Biochemist: The target is a bacterial OsmC family peroxiredoxin: MTTASIASIAYRVEIRNGRHELTADEPLNLGGGDTGPTPDELLEAALASCTAITLRMYANRKEWPVTEINVAVYLERKDDKTIFTRNIQIEGTIDEAQKERLLQIAKACPVSKTLSGSIDIKTQIV

The starting binder is a nanobody: QVQLVESGGGLVQAGGSLRLSCAASGRTDNIYAMGWFRQAPGKEREFVAVVYWSNGRTDYAHSVKGRFTISRDNAKNTVYLQMNSLKPEDTAVYYCAVIDYSPFQGSRIYWGQGTQVTVSS

Co-folded model of the target and the binder:
Amino acid sequence: MTTASIASIAYRVEIRNGRHELTADEPLNLGGGDTGPTPDELLEAALASCTAITLRMYANRKEWPVTEINVAVYLERKDDKTIFTRNIQIEGTIDEAQKERLLQIAKACPVSKTLSGSIDIKTQIV
Amino acid sequence: QVQLVESGGGLVQAGGSLRLSCAASGRTDNIYAMGWFRQAPGKEREFVAVVYWSNGRTDYAHSVKGRFTISRDNAKNTVYLQMNSLKPEDTAVYYCAVIDYSPFQGSRIYWGQGTQVTVSS
């Protein structure tokens, strides 16, 4: 469970989940403090980190000699659609079949499945 | 509406250098970042380099780090990509991008027309 708090300081947000803390904000030209990522950058980070973790876990389970995994994610809004583009670079002595398998594993990461599916957001003021 | 004018592409030998430039005009009030992306035939568009407009921070794709340098001229809304030690694998159409951001609409990307870079072996 994640909570976010914003007080009167524009637009620094304190984010907490149990023992972890991070900050979100807005850019300077929009009156923010630029002290943390934007909300869209948090979406990109969620997909990038989920992808990297999923691939690392799979490679470790298979004992494949993957030394580094680099994931870049960017989103854009086009018409009525949001497009996430994900580029994966893998370092290690692996063959093309292993790379193809890692590609399929990346597509199946939990955040990928969430963002690819139908989403229901239930909202209330309490 | 942002218009992007790219220049500097061409044919170059492996190991050579090119410098790309891109000027943004029109509605430029909300530039969050400018950057370069590339697309080789049969592949998806790939991130290359970005510079964030407010603080000048840069980031690079792993494959180009140490060889490519992005820079900016904020006064001219212009971004540059210095490409050194070019390899045949760098052959692609290079696209300039403006990342526009507002809290109510989120992030949006405006693309240039692209400029061909061909690196011969």

Numbering each chain sequentially, how does it sit?

Structural biologist: Every structure and binding outcome here is predicted, not measured. The binder's CDR3 reaches target Glu26, Leu30 and Asp40, while its framework lies against the target strands carrying Tyr74 and Asn87.

Biochemist: Is the R108Q variant predicted to bind more strongly?

Structural biologist: No, it appears comparable. Arginine and glutamine at this CDR3 position both just graze target Arg77, so little is at stake.

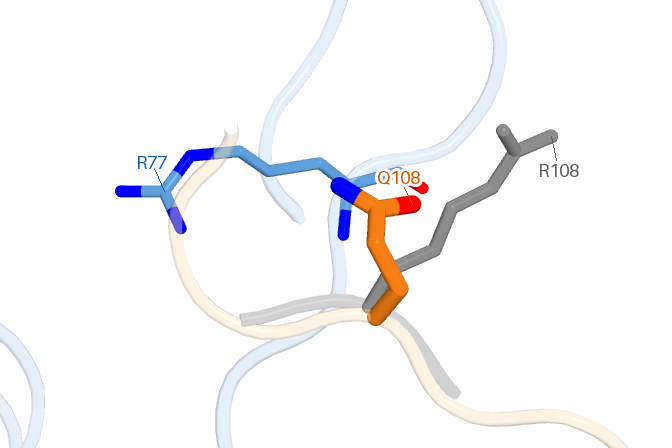
R108Q beside target Arg77, with the old side chain gray, the new one orange and target residues blue. These views use one predicted model apiece and draw its polar contacts as dashes; the text counts only contacts that most of the models share.

Biochemist: What consequence does N30L+G106S have?

Structural biologist: Predicted binding becomes far weaker, and the binder cannot be placed reliably. Originally, CDR1's Asn30 has no lasting contact, and CDR3's Gly106 skims target Asp40 and Arg77. The loop may need glycine's small size or flexibility, but neither substitution is isolated.

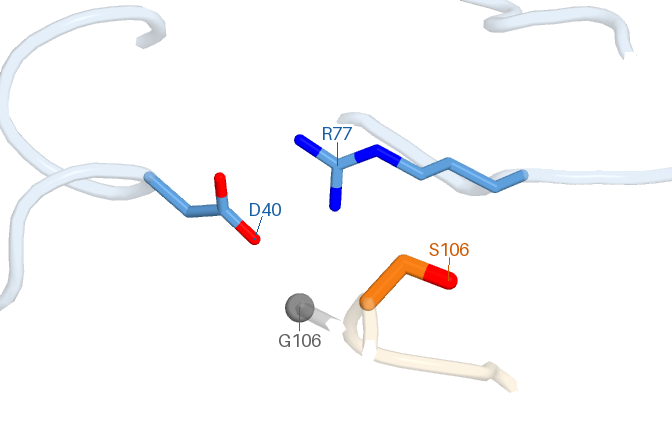
G106S with target Asp40 and Arg77.

Biochemist: Does Y32K+N55R make a better binder?

Structural biologist: No, it's predicted to be much the same. In CDR1, Lys32 trades tyrosine's packing and hydrogen bond for a salt bridge to target Glu41. In CDR2, Arg55 forms a salt bridge to target Asp34, where asparagine makes a hydrogen bond. Gains and losses may cancel.

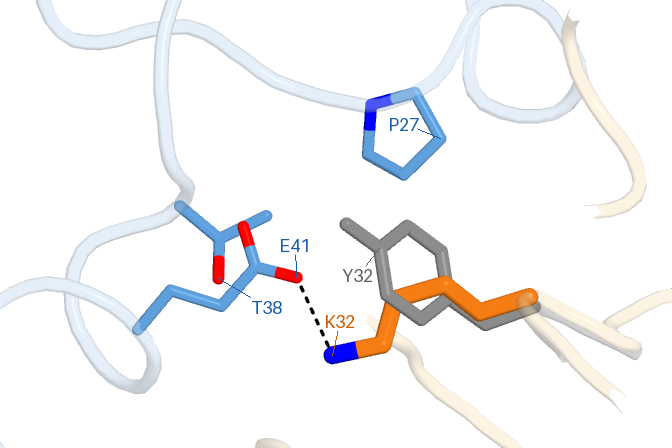
Y32K with target Pro27, Thr38 and Glu41.

Biochemist: Does N30K lose or gain affinity?

Structural biologist: Neither, as modelled. This CDR1 position has no stable target contact before or after.

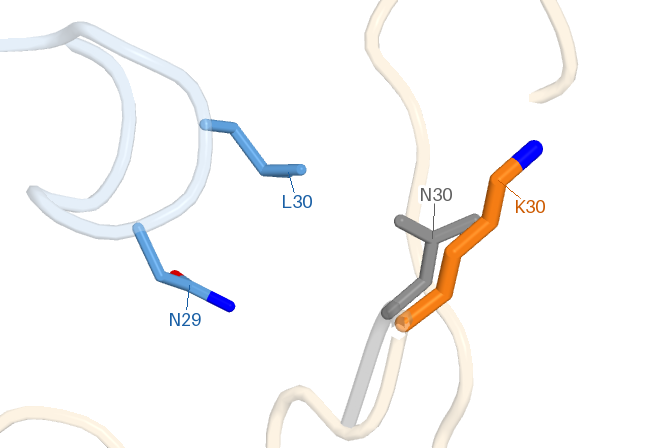
N30K with target Asn29 and Leu30.

Biochemist: Assume S107Q is introduced. Is binding predicted to drop?

Structural biologist: No, it's predicted to rise. This CDR3 residue keeps its backbone hydrogen bonds to target Asp40 and Arg77. Glutamine gives up serine's side-chain bond to Asp40 but packs against it, and hydrogen-bonds to target Glu44 and the Leu75 backbone. Its longer reach apparently links the target's helix and strand. This becomes the parent sequence for further substitutions.

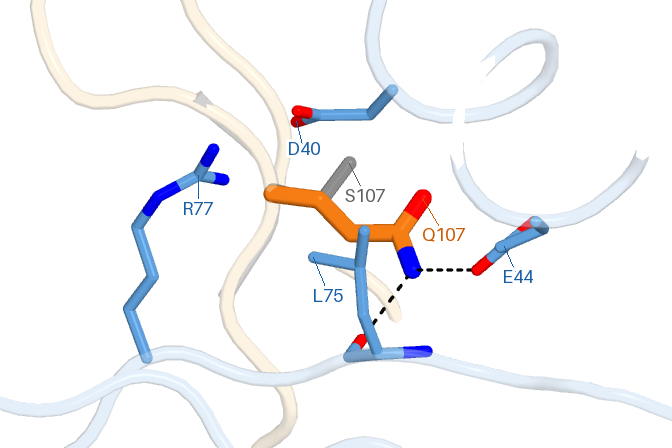
S107Q with target Asp40, Glu44, Leu75 and Arg77.

Biochemist: Is Y32K alone predicted to strengthen that parent's binding?

Structural biologist: No, it appears comparable. Lysine still rests against target Pro27, and its salt bridge to target Glu41 seems a fair exchange for tyrosine's hydrogen bond and packing there.

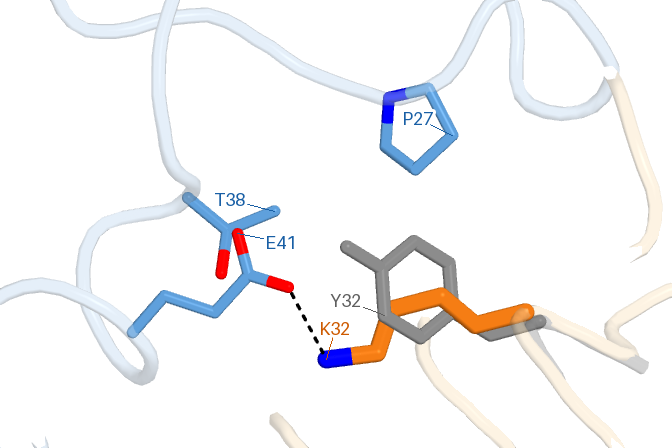
Y32K with target Pro27, Thr38 and Glu41.

Biochemist: What does Y101E do to binding?

Structural biologist: Modelled binding weakens. CDR3's Tyr101 hydrogen-bonds to target Glu26 and lies against Pro27, Leu30 and Thr38. Glutamate keeps only the Leu30 packing and brings negative charge near target Glu26 and Asp40, which probably repel it.

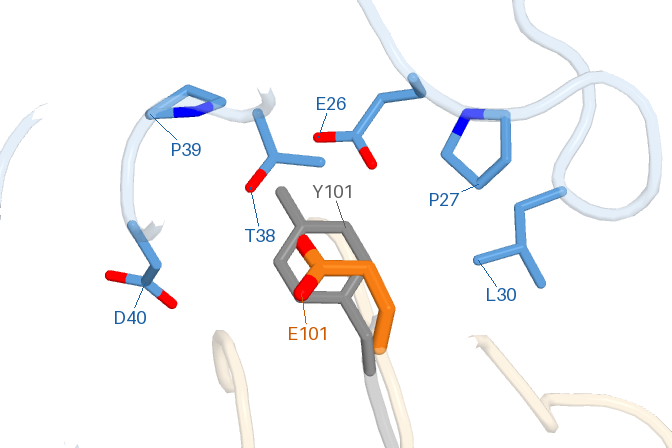
Y101E with target Glu26, Pro27, Leu30, Thr38 and Asp40.

Biochemist: Does S54E+R108I improve the binder?

Structural biologist: No, it's predicted to be worse. In this parent, binder Arg108 packs against target Arg77 and hydrogen-bonds to its backbone, whereas isoleucine hardly reaches it. Binder Ile109 also loses target Tyr74. New packing, of CDR2's Glu54 against target Asn29 and binder Pro103 against target Glu26, apparently cannot compensate, though either substitution could be responsible.

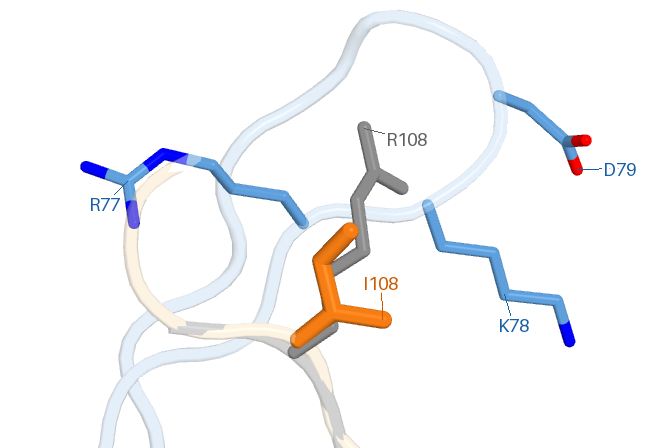
R108I with target Arg77, Lys78 and Asp79.

Biochemist: Does Q107N lose or gain affinity relative to the parent sequence?

Structural biologist: It loses a great deal of predicted affinity. Asparagine holds on to target Asp40 but loses the bonds to Glu44, Leu75 and Arg77, and binder Arg108 lets go of Arg77 too. The same amide, one carbon shorter, seems unable to span the gap.

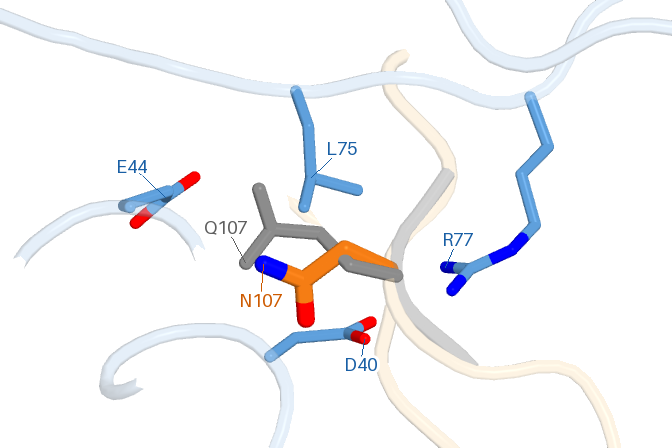
Q107N with target Asp40, Glu44, Leu75 and Arg77.

Biochemist: Suppose N55S+Y101R is introduced. Is binding expected to fall?

Structural biologist: No, it's expected to rise. Binder Arg101 forms salt bridges with target Glu26 and Asp40 while still packing against Leu30 and Thr38. Binder Ser55 loses the hydrogen bond to target Asp34. Charge pairing is the likelier cause and fits the glutamate result, although the substitutions come together. Both enter the parent sequence.

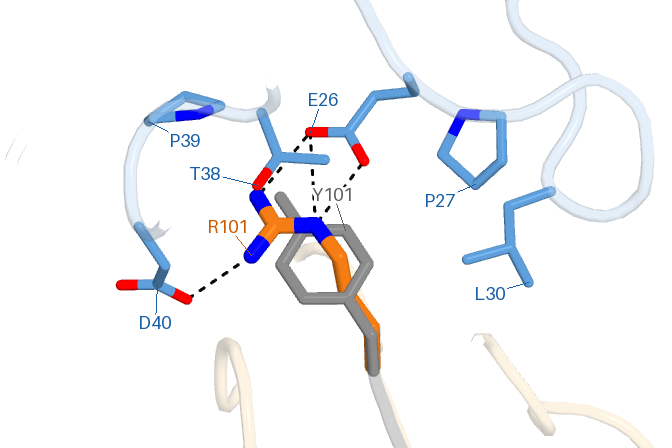
Y101R with target Glu26, Pro27, Leu30, Thr38 and Asp40.

Biochemist: Is the S54T+R57G variant predicted to bind more tightly?

Structural biologist: No, about equally. In CDR2, Thr54 settles against target Leu28, which serine only brushes, while position 57 makes no consistent contact either way.

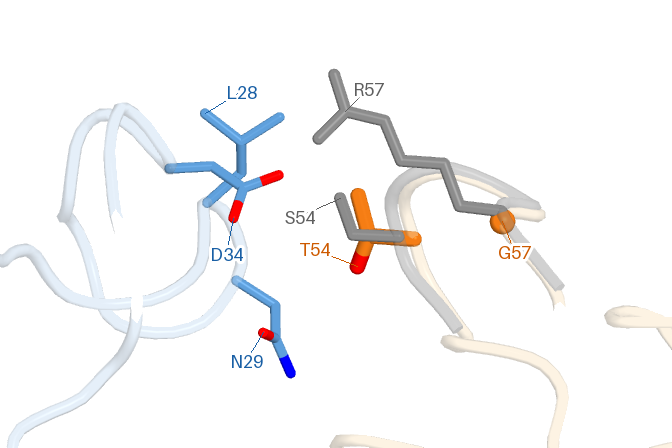
S54T+R57G with target Leu28, Asn29 and Asp34.

Biochemist: What effect does R108Q have on this parent?

Structural biologist: Computed binding is essentially unchanged. Glutamine loses arginine's packing and hydrogen bond with target Arg77, so those contacts seem dispensable, and their loss alone may not explain S54E+R108I.

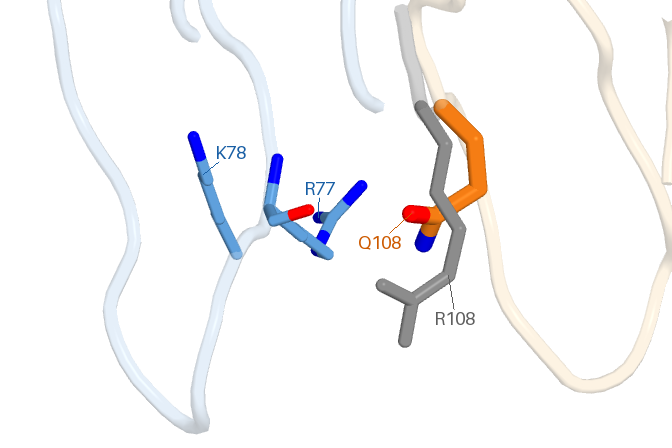
R108Q with target Arg77 and Lys78.

Biochemist: Does D29H make it a better binder?

Structural biologist: No, the prediction is similar. CDR1's His29 gains a backbone hydrogen bond to target Asn29, where aspartate has no regular partner, but without evident benefit.

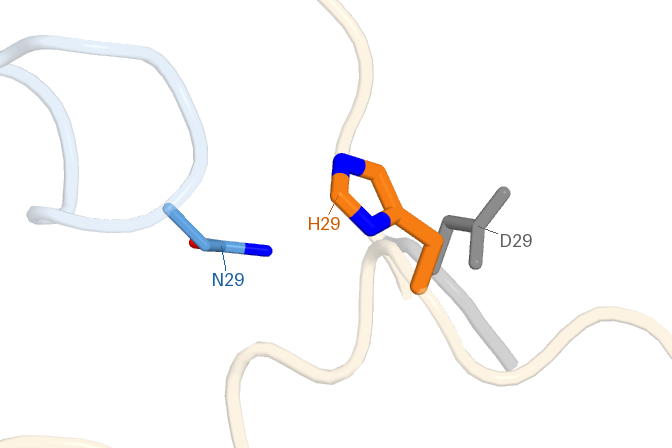
D29H with target Asn29.

Biochemist: Is affinity lost or gained with S54G?

Structural biologist: Neither, by prediction. Binder Ser54 only skirts target Leu28 and Asn29, and glycine still brushes the latter, so little is removed.

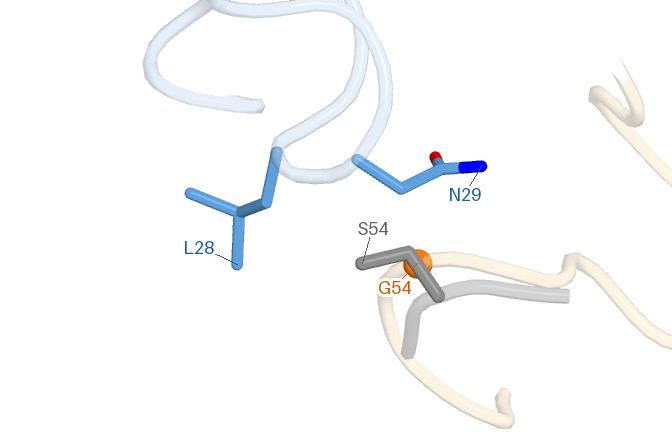
S54G with target Leu28 and Asn29.

Biochemist: Assume P103I is introduced. Does predicted binding drop?

Structural biologist: No, it's predicted to rise. CDR3's Pro103 has no persistent contact in this parent, whereas isoleucine nestles against target Tyr11 and Leu30, plausibly burying hydrophobic surface. It joins the parent sequence.

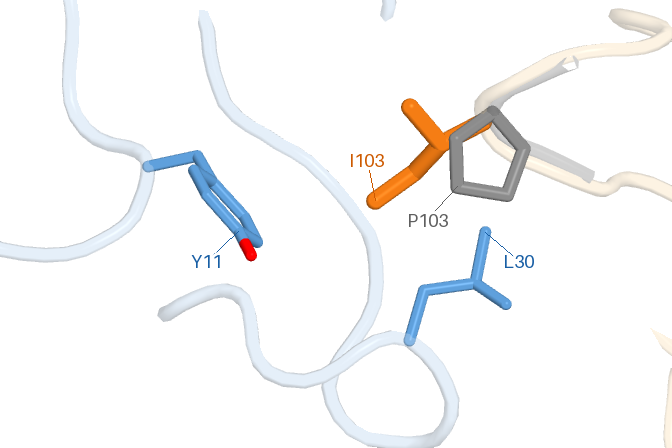
P103I with target Tyr11 and Leu30.

Biochemist: Is the S54F+I109T variant predicted to bind more strongly?

Structural biologist: No, more weakly. CDR3's Ile109 packs against target Tyr74 and Glu76, while the smaller threonine scarcely meets that strand, and binder Arg45 loses its backbone hydrogen bond to Tyr74. Binder Phe54 and Tyr32 gain packing with target Asn29 and Thr38, respectively. The loosened strand contact may outweigh that, though I can't separate the substitutions.

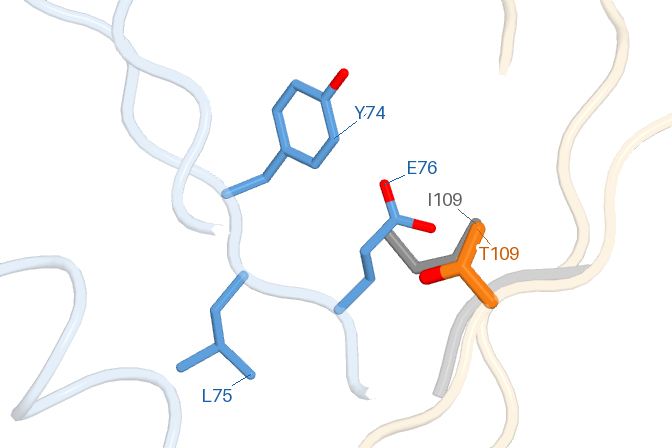
I109T with target Tyr74, Leu75 and Glu76.

Biochemist: What follows from S102D+I109S?

Structural biologist: Predicted binding becomes weaker. CDR3's Asp102 loses serine's light touch on target Leu30. Binder Ser109 replaces packing with hydrogen bonds to target Tyr74 and Glu76, and binder Arg45 again loses its bond. Together, these two variants suggest that position 109 needs nonpolar bulk.

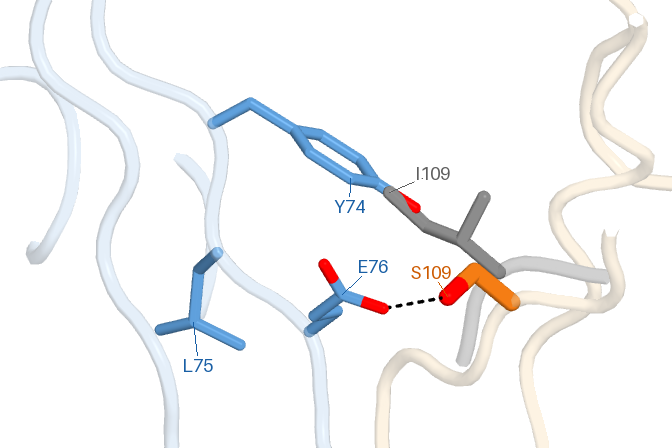
I109S with target Tyr74, Leu75 and Glu76.

Biochemist: Does Y32M+G106R give a better binder?

Structural biologist: No, a far worse one is predicted, with no dependable placement to read contacts from. Methionine lacks the hydroxyl that binder Tyr32 offers target Glu41, and arginine may crowd CDR3 near target Asp40 and Arg77. Both variants replacing binder Gly106 fare this badly, which implicates it without proof.

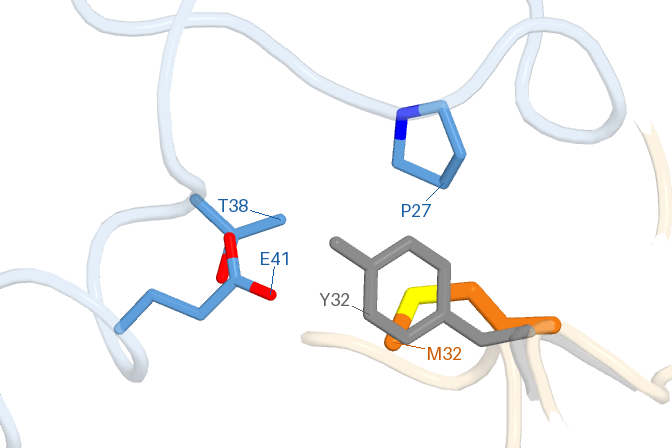
Y32M, laid onto the earlier design's pose, with target Pro27, Thr38 and Glu41.

Biochemist: Which design is best overall?

Structural biologist: N55S+Y101R+P103I+S107Q, predicted to bind far better than the start, with a confidently modelled interface: QVQLVESGGGLVQAGGSLRLSCAASGRTDNIYAMGWFRQAPGKEREFVAVVYWSSGRTDYAHSVKGRFTISRDNAKNTVYLQMNSLKPEDTAVYYCAVIDRSIFQGQRIYWGQGTQVTVSS

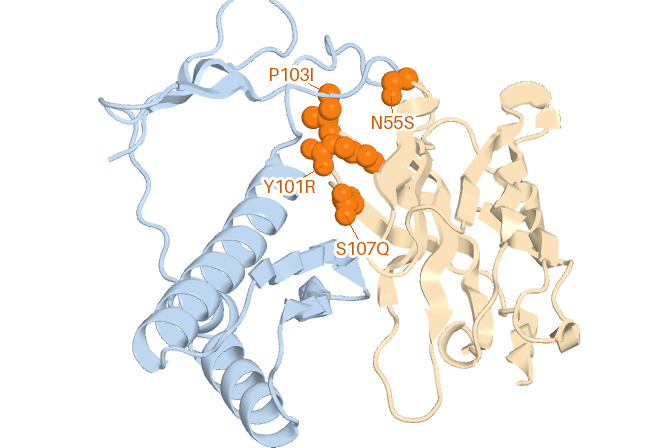
The final complex, with the target pale blue, the binder pale orange and side chains differing from the start as orange spheres.

Biochemist: What does this target want from a binder?

Structural biologist: The predictions favor a CDR3 with arginine at 101 for target Glu26 and Asp40, a hydrophobic side chain at 103 for target Tyr11 and Leu30, and glutamine at 107 to reach target Glu44 and Leu75. Binder Ile109 and framework Phe37, Arg45 and Trp111 hold the target's Tyr74 strand, supported nearby by binder Glu46, Phe47 and His62.

Binder position 32 accepts tyrosine or lysine, 108 accepts arginine or glutamine, and 29, 30, 54 and 57 tolerate some changes without gain. The predictions argue against negative charge at 101 and a shorter side chain at 107. Less certainly, since the evidence comes from paired substitutions, they disfavor small polar residues at 109 and replacing Gly106.